A binder for the RNA polymerase sigma-70 region 2 domain-containing protein of Lactobacillus faces a chemically mixed site. The largely helical surface sets aromatic and aliphatic side chains among glutamines and charged groups, so a partner must cover nonpolar area while compensating the polar groups it takes out of water.

The target sequence is: MISQNSFRKAWENRKLVGGALKAAHVRPDYHLYEDLFQEGLIVYAEMLEELATNKARTEIDKLSFKKVLWRTLNRLKREQNSVCVNAAQIWMKLTTLVKNPIGTT

The starting design, a 65-residue minibinder, is: DDDLEIVEAPPGTEAELRALARRLGATSFRYHERGDTVYAFATREDPARPRRRFFIIFSLSRARR

Structure prediction before any mutation:
Amino acid sequence: MISQNSFRKAWENRKLVGGALKAAHVRPDYHLYEDLFQEGLIVYAEMLEELATNKARTEIDKLSFKKVLWRTLNRLKREQNSVCVNAAQIWMKLTTLVKNPIGTT
Amino acid sequence: DDDLEIVEAPPGTEAELRALARRLGATSFRYHERGDTVYAFATREDPARPRRRFFIIFSLSRARR
């Protein structure tokens, strides 16, 4: 169970969650923005709680950003039947950037 | 000026947590289950006031005897 201290730490650095949503191309006016942000904050607080004794804060933050991003992309994929956001477009952009931005050289 | 208040609640249903949020003056409520733990988020927003109170409410999903 997440402690109050871990929630407060996540809240104080909540820009991490906002940044992950931005990386998934979720704008603040998206109708599920609050839900995604709250889910991301819970994920971040869980990471802080679980890893505090094993990892430096900066490493926890890097892992947390990645986990919030992937949870957000997965949620967006589940929502595509009722929402116009295209998780496949986001995935294609991420795949292109990771392997080869232009793809021929 | 946004602010955070963290509230621990006894084990309860979504309806009971929503009632708690209403007693705190909340104008919004979101409910999340993660395993055997429940997290609820509530906010109080007033366009006539520049600040927002953010509440995180958490409890176990099952009532204890």

All structures and binding changes described here are computed by a predictive model, and none has been measured. The binder initially meets the site with three strands. The first lies against the target's Gln4, Arg8 and Trp11, the second forms salt bridges to its Asp35 and Glu46, and the third brings two aromatic rings to the area around its Ile42. Each candidate is made from, and compared with, the best design so far, here called the working design. Substituted residues always belong to the binder.

The first candidate has asparagine in place of Pro11, histidine in place of Phe41 and leucine in place of Ile56. Only Phe41, on the third strand, has steady partners, the target's Gln38, Leu41 and Ile42. With these substitutions, the binder is expected to bind less tightly. The model cannot place it reliably. A polar imidazole may suit those aliphatic neighbours poorly, although the other changes could contribute.

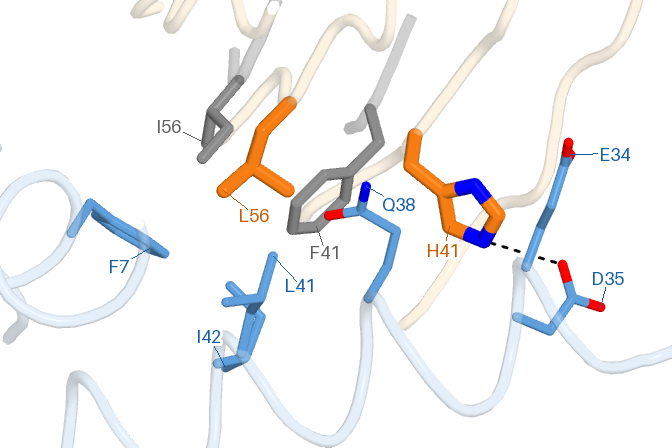
Histidine in place of Phe41 and leucine in place of Ile56 are shown near target Gln38, Leu41 and Ile42, with old side chains gray, new ones orange and target residues blue. Each close-up shows one of several predicted models, with close polar atoms joined by dashes; the text goes by what most predictions agree on, which may be fewer bonds.

The next candidate puts methionine in place of Leu4, glutamate in place of Arg30 and arginine in place of His32. Leu4 rests on target Trp11, Arg30 pairs with target Asp35, and His32 hydrogen-bonds to target Gln38. This variant is predicted to be a weaker binder. Its bound arrangement is uncertain, but turning an aspartate's positive partner into another acid plausibly replaces attraction with repulsion.

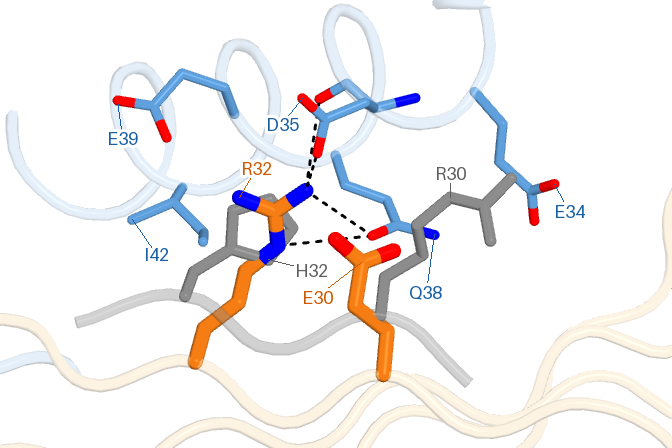
Arginine in place of His32 and glutamate in place of Arg30 appear with target Glu34, Asp35 and Gln38.

Histidine in place of Phe41 and leucine in place of Ile56 return, now with isoleucine in place of Leu4, altering the side chains that meet target Leu41, Ile42 and Trp11. On this prediction, the combination would make binding weaker. No dependable complex emerges. The pair shared with the first candidate comes under suspicion, though its members remain unseparated.

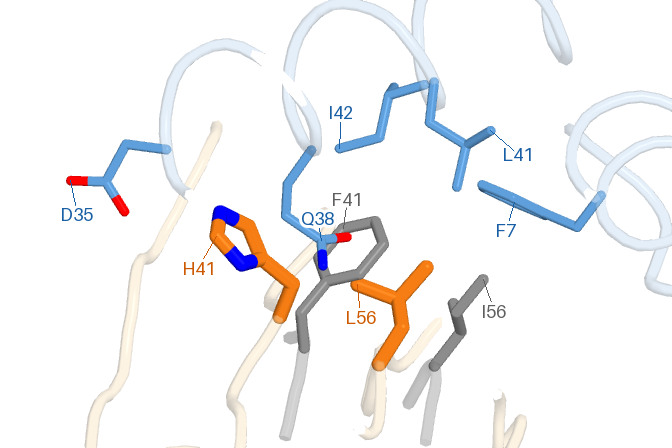
Histidine in place of Phe41 and leucine in place of Ile56 are drawn with target Phe7, Leu41 and Ile42.

Another candidate carries tyrosine in place of both Leu4 and Phe41, which touch target Trp11 and Leu41 respectively, and serine in place of Phe54, which has no steady partner. Scoring it suggests poorer binding in the modelled complex. Its contacts cannot be assigned. An added hydroxyl at position 41 may be hard to accommodate, or losing Phe54 may disturb the binder's own fold.

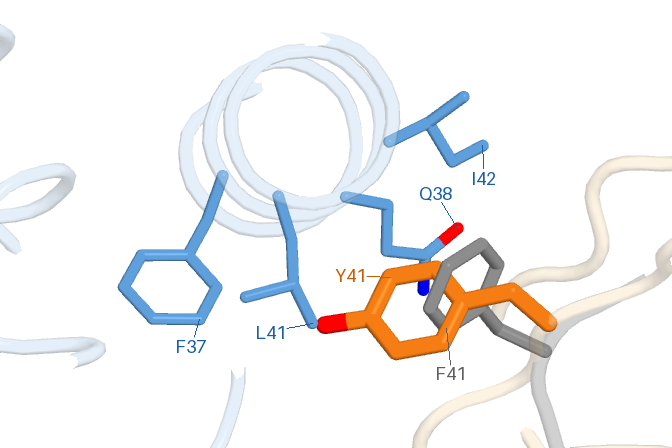
Tyrosine in place of Phe41 is shown with target Phe37, Gln38, Leu41 and Ile42.

Histidine in place of Phe55 changes a fourth-strand residue that makes no lasting target contact. Swapped into the working design, it leaves predicted binding about the same. The histidine lies against target Trp11, and a backbone hydrogen bond links binder Leu4 to target Arg8, but these additions bring no evident benefit and the substitution is not kept.

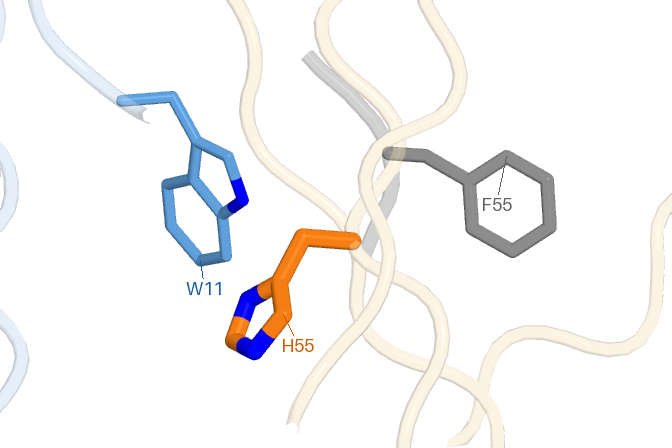
Histidine in place of Phe55 appears beside target Trp11.

The next combination is isoleucine in place of Leu4, phenylalanine in place of Thr37 and arginine in place of Glu45. Leu4 contacts target Trp11, Thr37 grazes target Met1, and Glu45 occupies a loop without a steady partner. The binder is expected to bind about as tightly as before. Ile4 preserves the tryptophan contact and Phe37 settles on the methionine. Binder Ile6 gains target Phe7 while binder Glu8 loses target Gln4, so gains and losses may cancel. The starting sequence remains the working design.

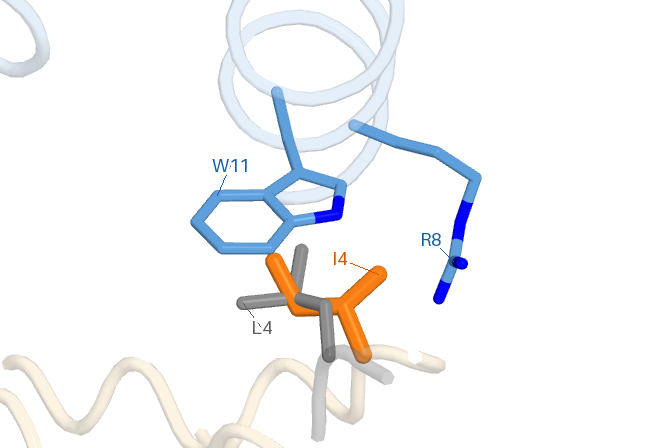
Isoleucine in place of Leu4 is drawn with target Arg8 and Trp11.

Aspartate in place of Glu8 is then combined with glutamate in place of Tyr39 and threonine in place of Phe54. Glu8 touches target Gln4, while Tyr39 spans target Ile2, Phe7 and Ile42. The result is modelled as a weaker binder, with no trustworthy placement. A carboxylate is probably a poor replacement for a ring among such hydrophobic neighbours.

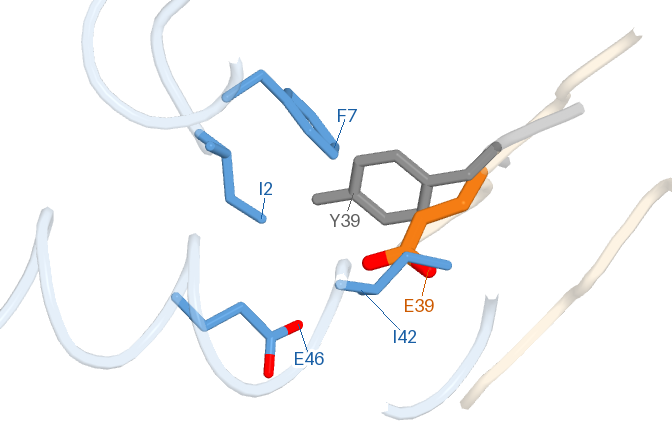
Glutamate in place of Tyr39 is overlaid on the earlier design's pose, near target Ile2, Phe7 and Ile42.

A further candidate has aspartate in place of Glu8, histidine in place of Phe55 and isoleucine in place of Ser59. Of the old residues, only Glu8 steadily touches the target, at Gln4. On this prediction, binding would be much stronger, and the candidate becomes the working design. Asp8 hydrogen-bonds to target Gln4, His55 meets target Trp11, and Ile59 covers target Met1, Gln4 and Phe7, a ring that binder Ile6 now reaches too. Recruiting the fourth strand to the interface is a likely explanation. Since His55 alone changes little, the gain seems to require Ile59, Asp8 or both, possibly in concert with it.

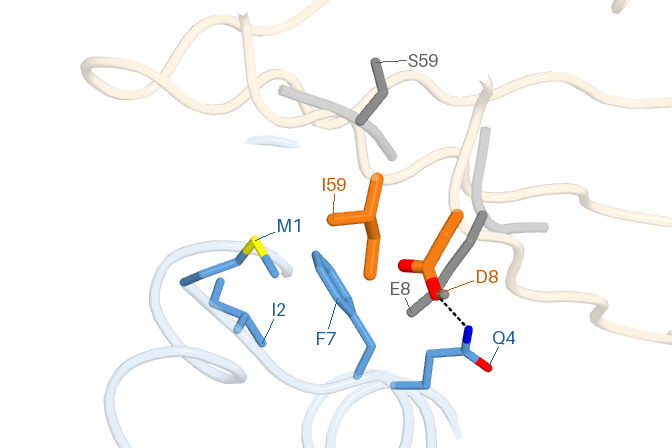
Isoleucine in place of Ser59 and aspartate in place of Glu8 appear with target Met1, Gln4 and Phe7, the old binder overlaid on the new pose.

On this background come leucine in place of Asp8, valine in place of Phe41 and tyrosine in place of His55. The old residues supply, respectively, the hydrogen bond to target Gln4, the ring against target Leu41 and Ile42, and a contact with target Trp11. The calculation suggests far poorer binding. Leu8 touches the glutamine without bonding to it, and Val41 retains only target Gln38. Tyr55 reaches target Trp11, Phe37 and Gln38 and hydrogen-bonds to target Glu34, which also pairs with binder Arg53, yet these additions apparently cannot repay the losses.

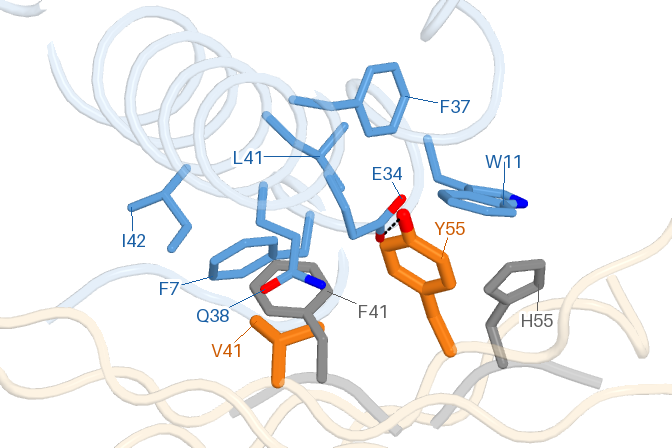
Tyrosine in place of His55 and valine in place of Phe41 are shown with target Trp11, Glu34, Gln38 and Leu41.

Phenylalanine in place of Asp2 alters a loop residue that only brushes target Trp11 and Arg14. Swapped into the working design, it severely impairs predicted binding. Phe2 finds no steady partner. Elsewhere, despite some new contacts, binder Thr37 and Ile59 lose target Met1, and binder Tyr39 loses its hydrogen bond to the backbone of target Ile2. The aspartate's charge may help orient the binder near the arginine, although so light a contact hardly explains so large an effect.

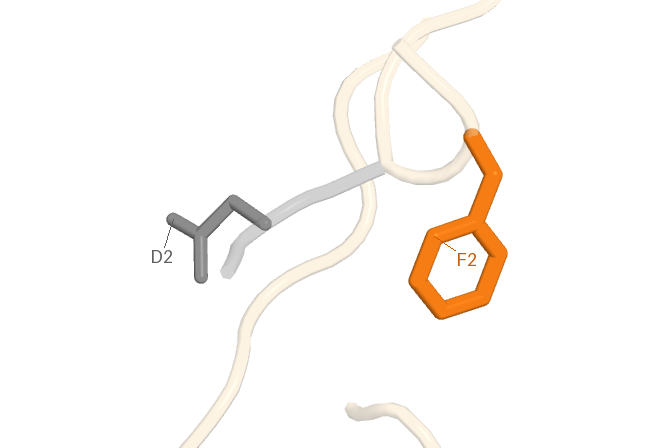
Phenylalanine in place of Asp2 is shown with the old binder overlaid on the new pose and no target residue near enough to draw.

The next candidate has isoleucine in place of Leu4, leucine in place of Glu5 and tyrosine in place of Phe41. Leu4 lies on target Trp11, Glu5 skims target Arg8, and Phe41 sits against target Gln38, Leu41 and Ile42. The binder is expected to bind far less tightly, and its position is unresolved. Because Ile4 is tolerated in an earlier combination, the tyrosine or the loss of Glu5 is the likelier cause.

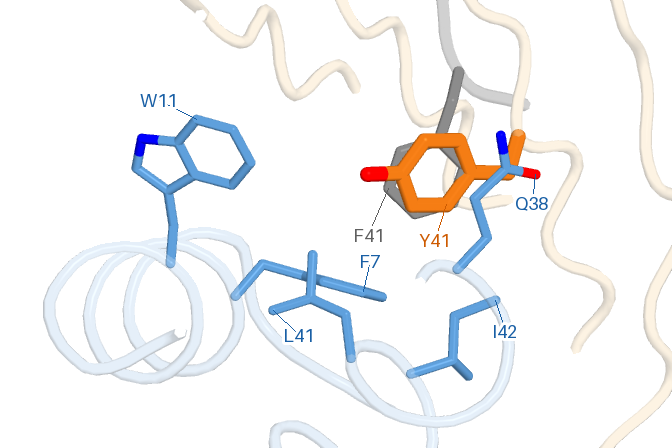
Tyrosine in place of Phe41 appears with target Phe7, Gln38, Leu41 and Ile42.

Serine in place of Thr13, a loop residue outside the interface, accompanies alanine in place of His32 and histidine in place of Phe41. Both outgoing rings contact target Gln38 and Ile42. This variant is predicted to be a much weaker binder. No reliable pose is found, perhaps because one patch loses a hydrogen-bond partner and its nonpolar cover together.

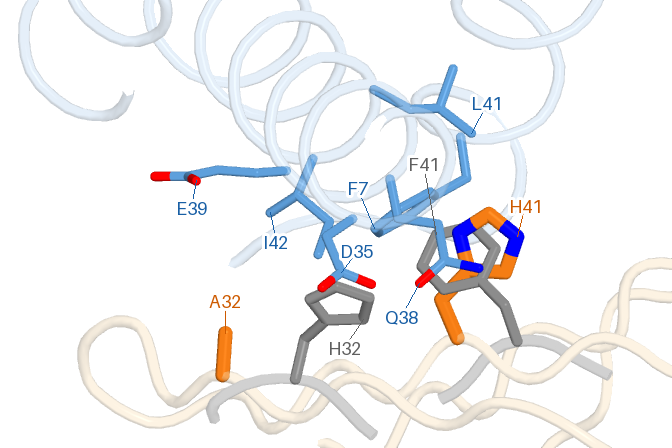
Histidine in place of Phe41 and alanine in place of His32 are drawn with target Gln38, Leu41 and Ile42.

Alanine in place of Leu60 shortens a fourth-strand side chain with no steady target contact. On this prediction, the substitution would make binding stronger, and it is carried forward. Ala60 makes only glancing contact with target Met1, which does not explain the gain. A smaller residue may let this end of the strand sit more comfortably.

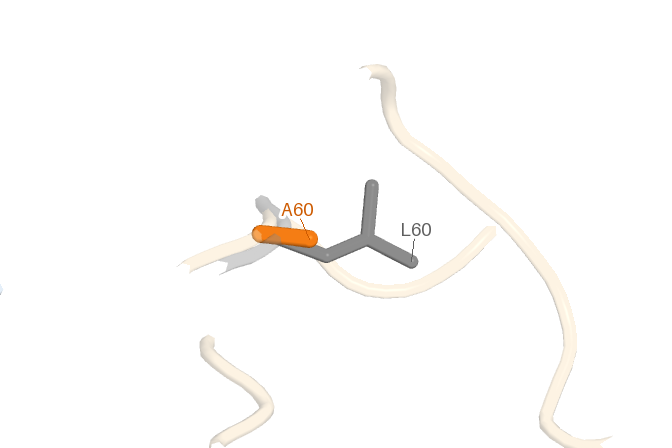
Alanine in place of Leu60 is shown with no target residue close enough to draw.

Lysine in place of Arg34, aspartate in place of Phe41 and tyrosine in place of Ile57 follow. Arg34 pairs with target Glu46 and, like Phe41, leans on target Ile42, while Ile57 touches target Phe7. Scoring suggests much poorer predicted binding. Lys34 keeps the salt bridge but leaves the isoleucine, and Asp41 scarcely reaches target Gln38. Tyr57 stays on target Phe7 and hydrogen-bonds to that glutamine, while binder His32 loses its own bond there. Uncovering target Leu41 and Ile42 probably costs more than these polar interactions provide.

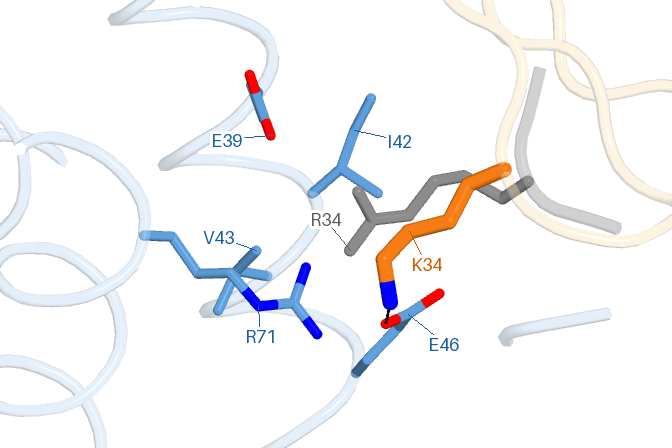
Lysine in place of Arg34 appears with target Ile42, Glu46 and Arg71.

Another candidate puts tyrosine in place of Phe41, tryptophan in place of Ile59 and methionine in place of Ser61. Phe41 covers target Leu41 and Ile42, Ile59 fits against target Met1, Gln4 and Phe7, and Ser61 just reaches that methionine. Introduced into the working design, the changes greatly impair computed binding. The model offers no dependable structure, but the larger side chains at 41 and 59 may crowd surfaces that already fit.

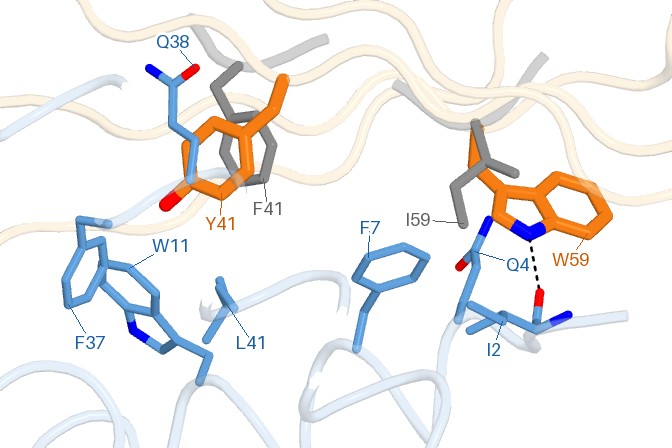
Tryptophan in place of Ile59 and tyrosine in place of Phe41 are shown with target Gln4, Phe7, Gln38 and Leu41.

Serine in place of Ile6, threonine in place of Asp8 and aspartate in place of Ile59 all affect partners of target Gln4. Both isoleucines also contact target Phe7. The binder is expected to bind far less tightly. Ser6 keeps only the glutamine, Thr8 has no steady contact, and Asp59 merely grazes target Met1 and Ile2. Binder Tyr39 also loses its bond to the target backbone. Short polar groups seem unable to replace the hydrophobic cover here.

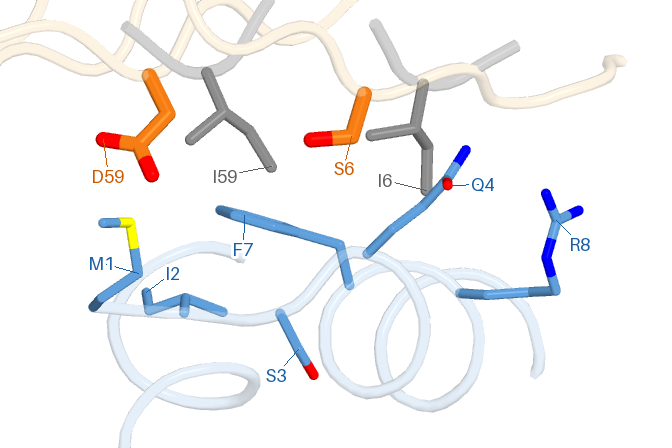
Aspartate in place of Ile59 and serine in place of Ile6 are drawn with target Met1, Gln4, Phe7 and Arg8.

Methionine in place of Ser61, which lightly touches target Met1, is next examined alone. The variant is predicted to be about as effective a binder and is not retained. Met61 lies more fully against the target's methionine, to little effect. This suggests that Tyr41, Trp59 or both account for the earlier loss in its company.

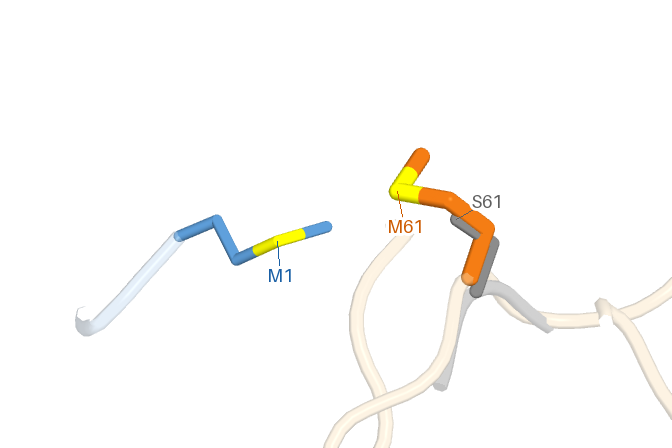
Methionine in place of Ser61 appears beside target Met1.

Isoleucine in place of Val7 comes with serine in place of Thr37 and proline in place of Ser61. Val7 skims target Gln4, while Thr37 rests on target Met1 and Ser61 grazes it. On this prediction, binding would be stronger, and all three substitutions enter the working design. Pro61 now lies against the methionine, Ser37 eases away from it, and Ile7 remains marginal. Proline may steady the strand's end by restricting its backbone, but no single substitution can be credited.

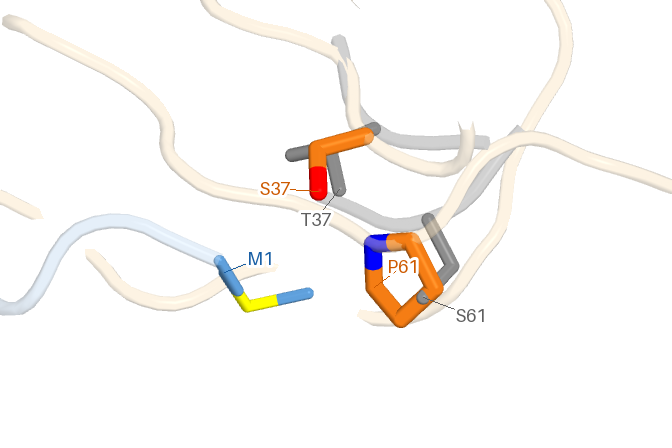
Serine in place of Thr37 and proline in place of Ser61 are shown with target Met1.

Phenylalanine in place of Ile7 is combined with glutamate in place of Tyr39 and tyrosine in place of Ile59. Ile7 hardly contacts target Gln4, whereas Tyr39 and Ile59 both lie on target Phe7, and Tyr39 bonds to the backbone of target Ile2. The calculation suggests far poorer binding, with no credible pose. As before, glutamate at 39 would bring charge to a hydrophobic patch, and a ring at 59 may be too bulky.

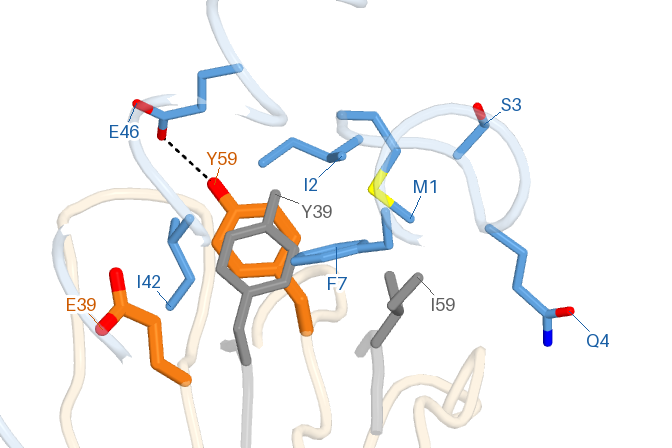
Tyrosine in place of Ile59 and glutamate in place of Tyr39 are drawn with target Met1, Ile2, Phe7 and Ile42.

The best design overall therefore carries Ile7, Asp8, Ser37, His55, Ile59, Ala60 and Pro61. It is predicted to bind far more strongly than the starting design, through a confidently modelled interface.

Its sequence is: DDDLEIIDAPPGTEAELRALARRLGATSFRYHERGDSVYAFATREDPARPRRRFHIIFIAPRARR

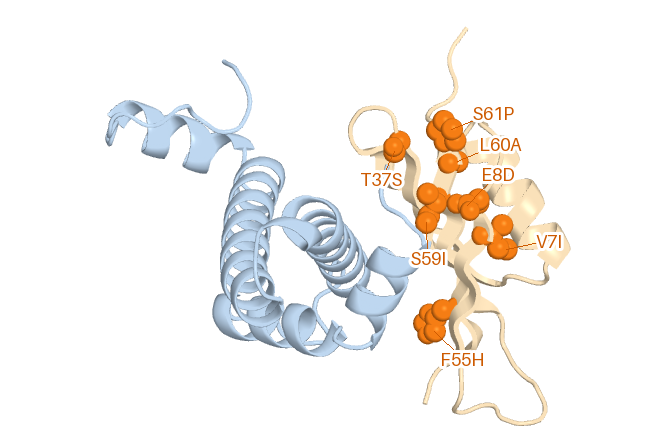
The whole final complex is shown with the target pale blue, the binder pale orange and the side chains that differ from the start as orange spheres.

The predictions favor a binder that lays a hydrophobic sheet face across the target's Met1, Ile2, Phe7, Leu41 and Ile42. On the binder, this means phenylalanine at 41, a tyrosine at 39 that also bonds to the target backbone, and branched aliphatic side chains at 6, 57 and 59. Binder Leu4 and His55 cover target Trp11, and compact residues suit positions 60 and 61. Around this core, the favored design matches polar groups: its Asp8 and His32 hydrogen-bond to target Gln4 and Gln38, its Arg30 pairs with target Glu34 and Asp35, and its Arg34 pairs with target Glu46.

The predictions disfavor acids at binder positions 30, 39, 41 and 59, large rings at 59, and even histidine, tyrosine or valine at 41, although all these lessons come from combined substitutions. Single substitutions support keeping Asp2 over phenylalanine and choosing alanine over leucine at 60, and they show that an added contact does not by itself promise tighter predicted binding.